Substitutions in a minibinder against a sigma-70 factor

The target is a DNA-directed RNA polymerase sigma-70 factor from Acidobacteriota, possibly a single domain of it.

Target sequence: MTESGTDAAAPERRGRVSGRAEDGWTDARLVEACLSGNQAAWAALVERYARLIYSVPRRYQATPEDAEDIFQTVCLELYNALPRLRKVDSLRSWLMTVASHASLAWKTARTRRGHVVDVDDADPVRLSTVDRDLLEDVERDQLVRDAVRSLPERCRELVGILFFEQPPRSYKEVAAHFGLAVGSLGFIRGRCLQKLQKALREAGIARA

Starting binder sequence: MSEEEKKKIYREKMKEFKEAMEKAEESGDPDEIAKVINKGGQEFLNLLAFTPEHMGLEEQEEAVKIF

Predicted starting complex, target first:
């Protein structure tokens, strides 16, 4: 890893820190520099968030080796998402969300090995009550999406179109897609939501 | 945030969504229904994923019936 000494005093910050200038930059400044090919900015960005990113798979009982794989997956996602991250309100929250999804995917693939993992270099103090609430929200969102995928095809498609598709379709467009009268959609939506609720309860029991 | 505070917030959001859907259904305008779903539908689905300890089983079943 090559550090870049090309960055002048960080223009967005007055509280300069001894050492690398990139350590004092905002997330927005780091992202812009990464997009310009500044490898020192990339290293600083990854180092800034490394303990946060590692902390998430630990909550899902990943082994140290699997936590490293998850970390690498998150870093790849971060790299590929850099152009979109100019507009993100919170890089920290985005990274926690990505790490949660990667950890949940890992856990699903490793059903037999959900035991507690000793990853002791993490500092749990960095996971505030707000951070834990965010992780719970991400887990809940993923449970809902998994339950939707488990629905019969017609319900999966209907719930996907009504609740998740962007840009949204009008109700008339949805009815036309299914060859239904608009008045019938409410009844069918209700039945599909009942099936979704059942799937969510079954997933909640398995999670407990 | 405490479990009781979370339950209160989720119940308030469920009630708001249920009332919005009821008003949209009463209007007879399918575009009003689509607006309510587009605005709050994903949050409603996330509320359905609460464990029984967070939200009563009867409340969950009643909310689905309103849909």
């Amino acid at each position: 890893m090559t550090e870049s000494g090309t960055d002048a005093a960080a223009p967005e910050r007055r509280g300069r820190v001894s050492g690398r200038a990139e350590d004092g930059w905002t997330d927005a400044r780091l992202v812009e520099a990464c997009l310009s090919g500044n490898q020192a900015a990339w290293a600083a960005l990854v180092e800034r968030y490394a303990r946060l990113i590692y902390s998430v798979p630990r909550r899902y009982q990943a082994t140290p080796e699997d936590a490293e794989d998850i970390f690498q997956t998150v870093c790849l996602e971060l790299y590929n998402a850099l152009p979109r991250l100019r507009k993100v309100d919170s890089l920290r929250s985005w990274l926690m969300t990505v790490a949660s999804h990667a950890s949940l995917a890992w856990k699903t693939a490793r059903t037999r090995r959900g035991h507690v993992v000793d990853v002791d270099d993490a500092d749990p103090v960095r996971l505030s009550t707000v951070d834990r609430d965010l992780l719970e929200d991400v887990e809940r969102d993923q449970l809902v999406r998994d339950a939707v995928r488990s629905l019969p095809e017609r319900c999966r498609e209907l719930v996907g179109i009504l609740f998740f598709e962007q840009p949204p379709r009008s109700y008339k467009e949805v009815a036309a897609h299914f060859g239904l009268a608009v008045g019938s959609l409410g009844f069918i939506r209700g039945r599909c939501l009942q099936k979704l609720q059942k799937a969510l309860r079954e997933a909640g029991i398995a999670r407990a | 945030m405490s479990e009781e505070e979370k339950k209160k917030i989720y119940r308030e959001k469920m009630k708001e969504f249920k009332e919005a859907m009821e008003k949209a259904e009463e209007s007879g305008d399918p575009d009003e229904i689509a607006k309510v779903i587009n605005k709050g539908g994903q949050e409603f689905l996330n509320l359905l994923a609460f464990t029984p300890e967070h939200m009563g089983l009867e409340e969950q079943e009643e909310a689905v019936k309103i849909f």

All structures and binding outcomes described here come from a predictive model, not from measurement.

Round 1. What happens when the starting binder takes Gln42→Ile in helix 2 and Phe67→Asp at its C-terminus?

Prediction: The pair is expected to hurt badly, and the starting design remains the incumbent. Binder Gln42 hydrogen-bonds to the backbone of target Phe163 and rests against Phe164, while binder Phe67 lies against the target's Phe163, Arg189 and Leu193. The variant cannot be placed reliably, so its contacts are unknown. A carboxylate probably suits that largely nonpolar patch poorly, though either substitution could be responsible.

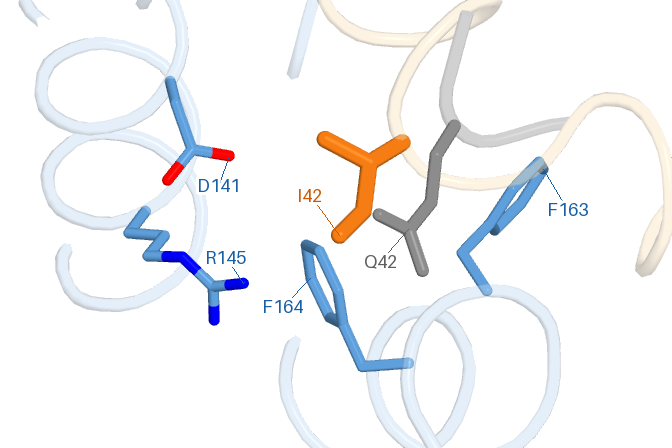
Gln42→Ile near target Asp141, Arg145, Phe163 and Phe164, with the old side chain gray, the new one orange and target residues blue. Each close-up shows one of several predicted models, with close polar atoms joined by dashes; a bond that most other predictions lack is treated as absent in the text.

Round 2. How does the starting binder fare with Gln42→Pro and His54→Tyr, both in helix 2?

Prediction: Predicted affinity rises sharply, and both substitutions carry forward. Pro42 gives up the glutamine's hydrogen bond but sits against both target rings, Phe163 and Phe164. Position 54 has no lasting contact before or after. Binder Asn38 gains hydrogen bonds to the backbone of target Leu162 and Glu165, and binder Asp31 meets target Ser170, although Phe67 loses some packing. Proline often bends a helix and may improve its seating here, but its effect is not separated from the tyrosine's.

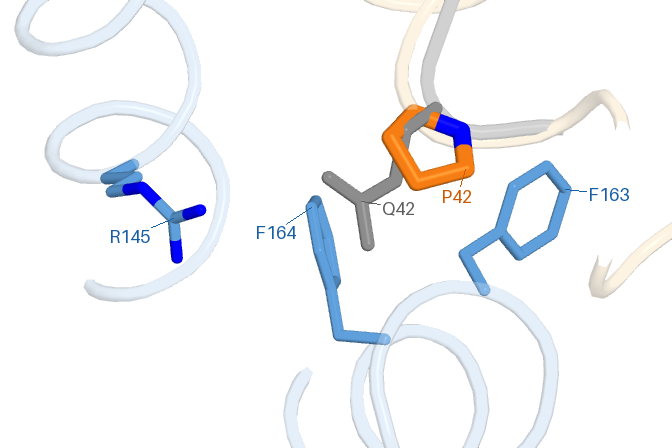
Gln42→Pro beside target Arg145, Phe163 and Phe164.

Round 3. What do Ile37→Tyr in helix 2 and Phe67→Trp do to the incumbent?

Prediction: They are computed to be strongly unfavorable and are dropped. Binder Ile37 fits against target Leu162, Phe163 and Arg189. Binder Phe67 also touches Phe163, and its backbone hydrogen-bonds to Arg189. No dependable arrangement emerges for the variant, perhaps because two larger rings overcrowd this shared surface.

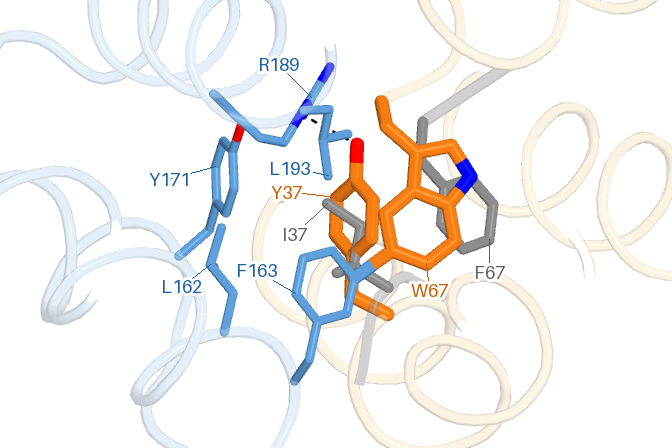
Ile37→Tyr and Phe67→Trp among target Leu162, Phe163, Tyr171, Arg189 and Leu193.

Round 4. What follows from Phe50→Trp in helix 2 together with Phe67→Lys?

Prediction: Predicted affinity falls steeply, so the incumbent stays. Binder Phe50 lies against target Arg140, and Phe67 against target Phe163. The variant's position on the target is uncertain. As in round 1, a charge replaces the terminal ring, a plausible cost, but the bulkier tryptophan may also contribute.

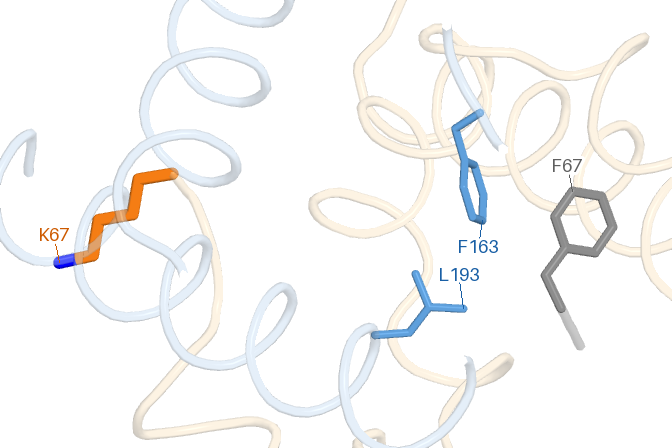
Phe67→Lys near target Phe163 and Leu193, with the variant overlaid on the earlier design's pose.

Round 5. How does the complex respond to the binder substitutions Arg11→Glu in helix 1 and Asn46→Leu in helix 2?

Prediction: They are predicted to destabilize it greatly, and neither is kept. Arg11 has no persistent target contact, and Asn46 only grazes target Arg140, Asp141 and Val144. The variant has no trustworthy placement. Leucine may be ill suited beside two charged residues, but such light contacts do not explain so large a loss.

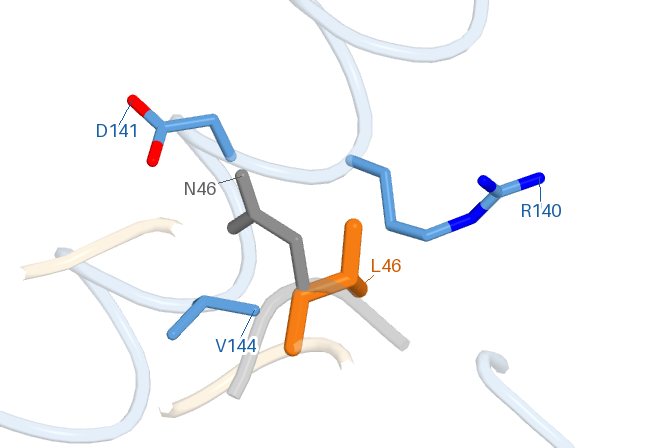
Asn46→Leu beside target Arg140, Asp141 and Val144.

Round 6. What is the effect of Pro42→Leu and Leu45→Phe, a turn apart in helix 2?

Prediction: Predicted affinity decreases greatly, and the incumbent holds. Pro42 touches target Phe163 and Phe164, while Leu45 nestles among those rings and target Val144 and Leu196. The variant cannot be positioned with confidence. Both replacements are hydrophobic, which suggests that size or helix shape matters here as well.

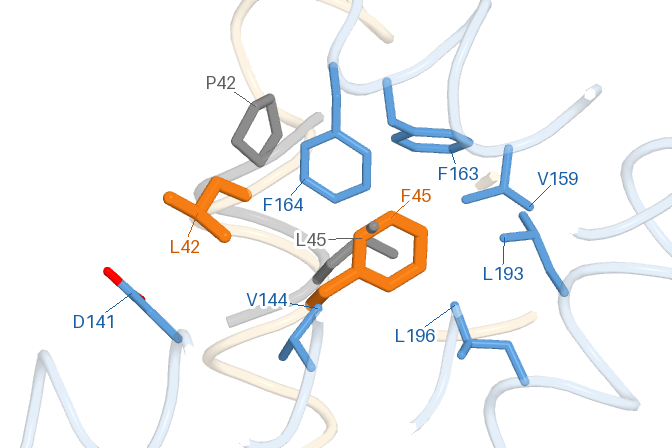
Pro42→Leu and Leu45→Phe with target residues including Val144, Phe163, Phe164 and Leu196.

Round 7. What comes of Phe50→Ala with Val64→Leu in helix 3?

Prediction: This combination is expected to hurt severely and is discarded. Ala50 still touches target Arg140, though with a much smaller side chain. Val64 contacts target Leu193, Gln194 and Gln197, whereas Leu64 keeps only Gln197. Binder Asn38 and Gln60 each lose a hydrogen bond, while Tyr10 and Phe67 gain contacts. Poorer packing at either substituted site could account for the decline.

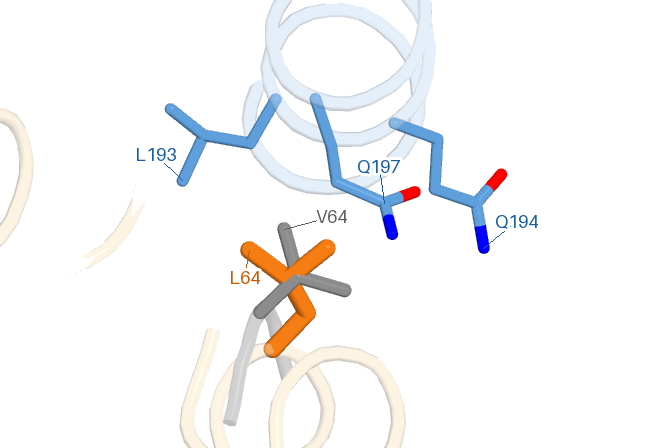
Val64→Leu beside target Leu193, Gln194 and Gln197.

Round 8. How do Pro52→Ala and Glu53→Gln, late in helix 2, affect the design?

Prediction: Predicted affinity increases, making this the new incumbent. Neither old residue holds a steady contact. Now Ala52 rests against target Leu200 and Arg201, and Gln53 hydrogen-bonds to target Arg140. Binder Phe44 also meets target Phe163, while binder Asn46 engages target Arg140 and Asp141. Removing proline may let the helix settle closer, although both substitutions add contacts and neither can claim the gain alone.

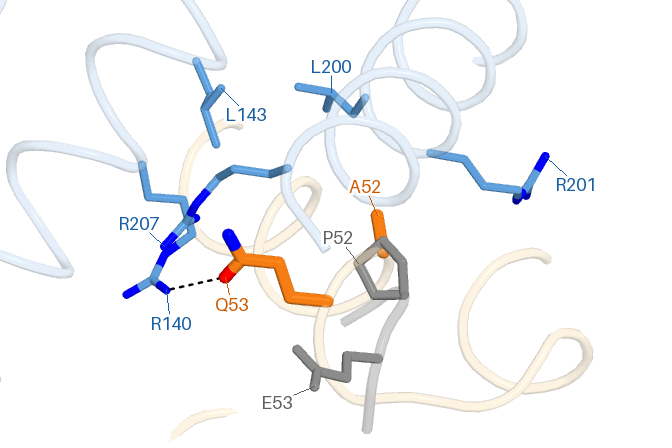
Pro52→Ala and Glu53→Gln near target Arg140, Leu143, Leu200, Arg201 and Arg207.

Round 9. What happens with Ile33→Val in helix 2 and Gly56→Pro in the following loop?

Prediction: Predicted affinity is essentially unchanged, and the incumbent is retained. Ile33 leans on target Tyr171, while the shorter valine only brushes Tyr171 and Arg189. Position 56 makes no sustained contact in either form. A little lost packing at position 33 therefore seems tolerable.

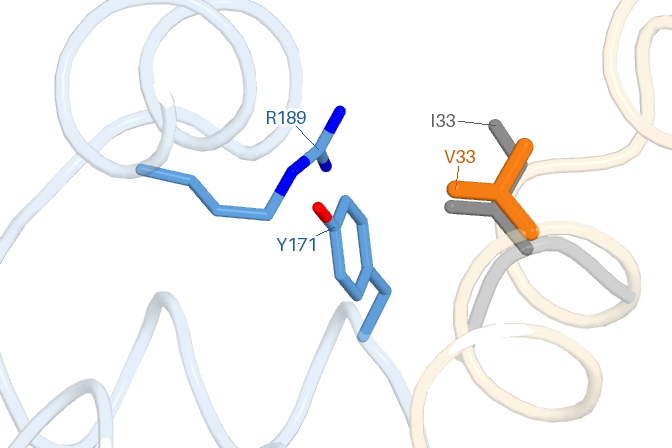
Ile33→Val near target Tyr171 and Arg189.

Round 10. What results from Pro30→Val, early in helix 2, and Phe67→Glu?

Prediction: The pair is computed to be highly unfavorable and is set aside. Val30 keeps proline's contacts with target Tyr171 and Val182, but Glu67 loses target Phe163 and scarcely reaches Arg189. The binder shifts, and its Met1, Asp31 and Asn38 lose hydrogen bonds. Losing the terminal ring is the likelier cause: every variant replacing Phe67 fares far worse, though each carries a second substitution.

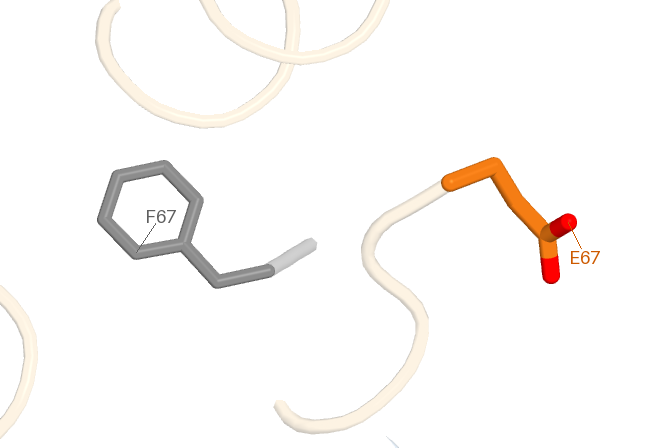
Phe67→Glu, with the old binder overlaid on the new pose and no target residue near enough to draw.

Round 11. How does the incumbent fare with Glu26→Ala in helix 1 and Gly40→Asn in helix 2?

Prediction: The substitutions are expected to help, and both are adopted. Neither position has a stable target contact before or after, so contacts do not explain the gain. Introducing alanine into one helix and removing glycine from another might steady the binder's own fold.

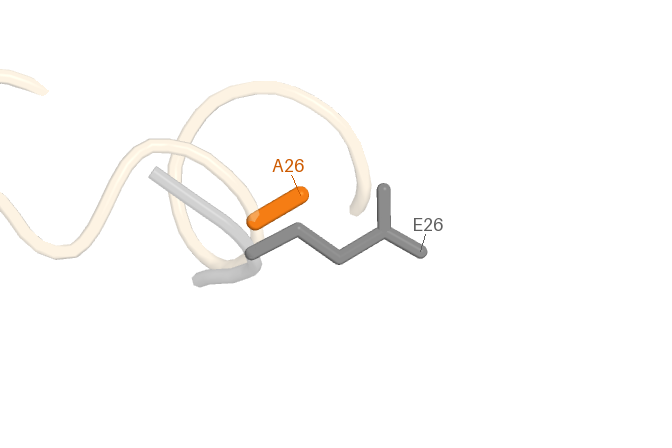
Glu26→Ala, with no target residue close enough to show.

Round 12. What do Gly41→Arg and Leu45→Phe do in the middle of helix 2?

Prediction: Predicted affinity falls markedly, leaving the incumbent in place. Gly41 only skims target Phe163, whereas Arg41 hydrogen-bonds to the backbone of target Phe163 and Glu165 and touches Pro168. Phe45 retains leucine's partners. However, binder Tyr10, Asp31 and Ile37 lose contacts with target Arg140, Ser170 and Leu162, respectively. Extra bulk in the center may pry the flanks away, consistent with round 6, which also includes Phe45.

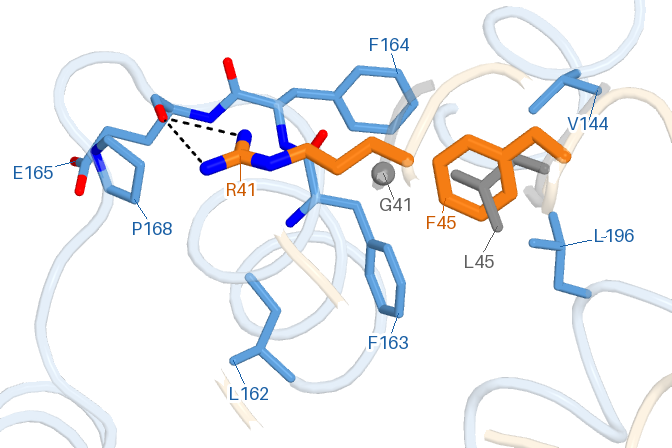
Gly41→Arg and Leu45→Phe with target residues including Val144, Phe163, Phe164, Glu165 and Pro168.

Round 13. What is the outcome of Ile33→Arg and Leu48→Arg, both in helix 2?

Prediction: They are predicted to destabilize the complex substantially and are not kept. Leu48 lightly touches target Leu193 and Leu200, while Arg48 forms hydrogen bonds to target Gln197 and the Leu193 backbone. Arg33 trades packing against target Tyr171 for a place near target Arg189, and binder Asn46 and Gln60 lose hydrogen bonds. Repulsion between like charges may be part of what outweighs the new bonds.

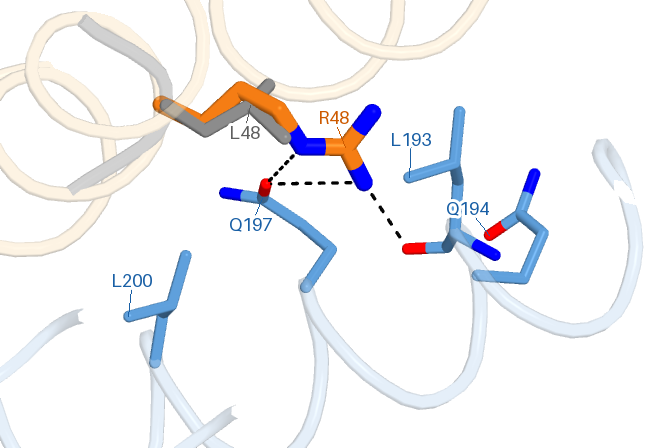
Leu48→Arg beside target Leu193, Gln194, Gln197 and Leu200.

Round 14. What follows from Leu48→Phe with Gln60→Asp in helix 3?

Prediction: Predicted affinity decreases, and the incumbent stands. Phe48 makes fuller contact than leucine, reaching target Leu193, Leu196, Gln197 and Leu200. Gln60 hydrogen-bonds to target Gln197 and Arg201, and Asp60 keeps both partners, now forming a salt bridge with Arg201. Yet binder Leu45 loses target Leu196. The new ring may displace it, but the mostly richer contacts do not clearly explain the result.

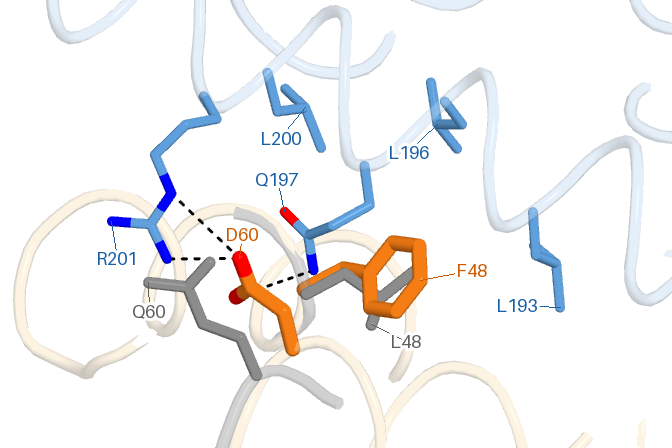
Leu48→Phe and Gln60→Asp near target Leu193, Leu196, Gln197, Leu200 and Arg201.

Round 15. How do Met21→Phe in helix 1 and Asp31→Tyr in helix 2 affect the design?

Prediction: They are computed to be unfavorable and are rejected. Phe21 presses against target Arg189, which methionine only grazes. Tyr31 loses aspartate's contact with target Ser170 and its hydrogen bond to the Tyr171 backbone, and binder Phe67 leaves target Phe163. Those losses probably exceed the benefit of the added packing.

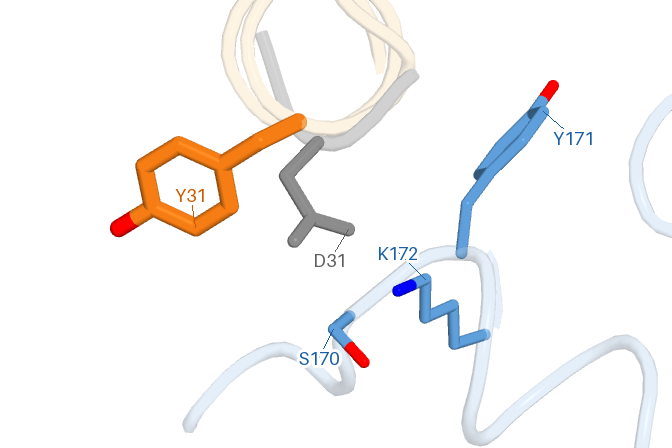
Asp31→Tyr near target Ser170, Tyr171 and Lys172.

The best design overall comes from round 11, with predicted affinity far above the start and a confidently modelled interface. It carries Glu26→Ala, Gly40→Asn, Gln42→Pro, Pro52→Ala, Glu53→Gln and His54→Tyr.

Final binder sequence: MSEEEKKKIYREKMKEFKEAMEKAEASGDPDEIAKVINKNGPEFLNLLAFTAQYMGLEEQEEAVKIF

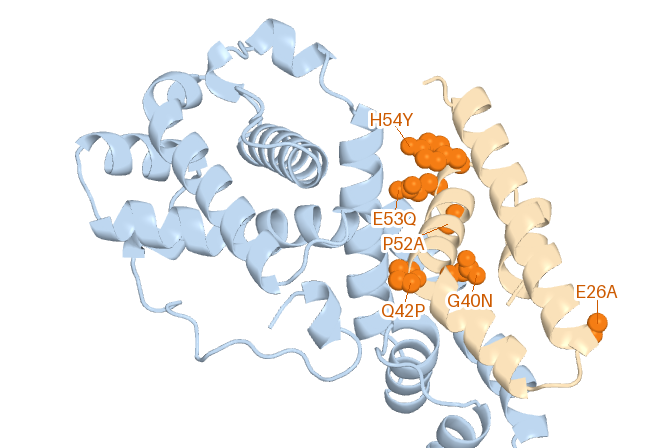
The final complex, with the target pale blue, the binder pale orange and side chains that differ from the start as orange spheres.

The predictions favor a binder that covers the target's Phe163 and Phe164 patch with closely fitting nonpolar side chains: Ile37, Pro42, Phe44, Leu45 and the terminal Phe67. Compact nonpolar residues extend this surface, with binder Pro30, Ile33 and Ala34 on target Tyr171, Ala49 and Ala52 on target Leu200, and Val64 on target Leu193. Around it, they favor short polar groups at binder Asp31 and Asn38 that bond to the target's backbone, and hydrogen-bonding Tyr10, Asn46 and Gln53, plus the Phe50 ring, around target Arg140. Binder Lys6 pairs with target Asp133 and Glu136, and binder Gln60 with target Gln197 and Arg201.

Because substitutions come in pairs, single-position lessons remain inferences. Still, the predictions argue against replacing binder Phe67, adding bulk at positions 37, 41, 45, 48 or 64, putting larger, less polar residues at 31 or 46, and placing a positive charge at 33 beside target Arg189. They favor preserving the fit of the whole interface over adding contacts at one spot.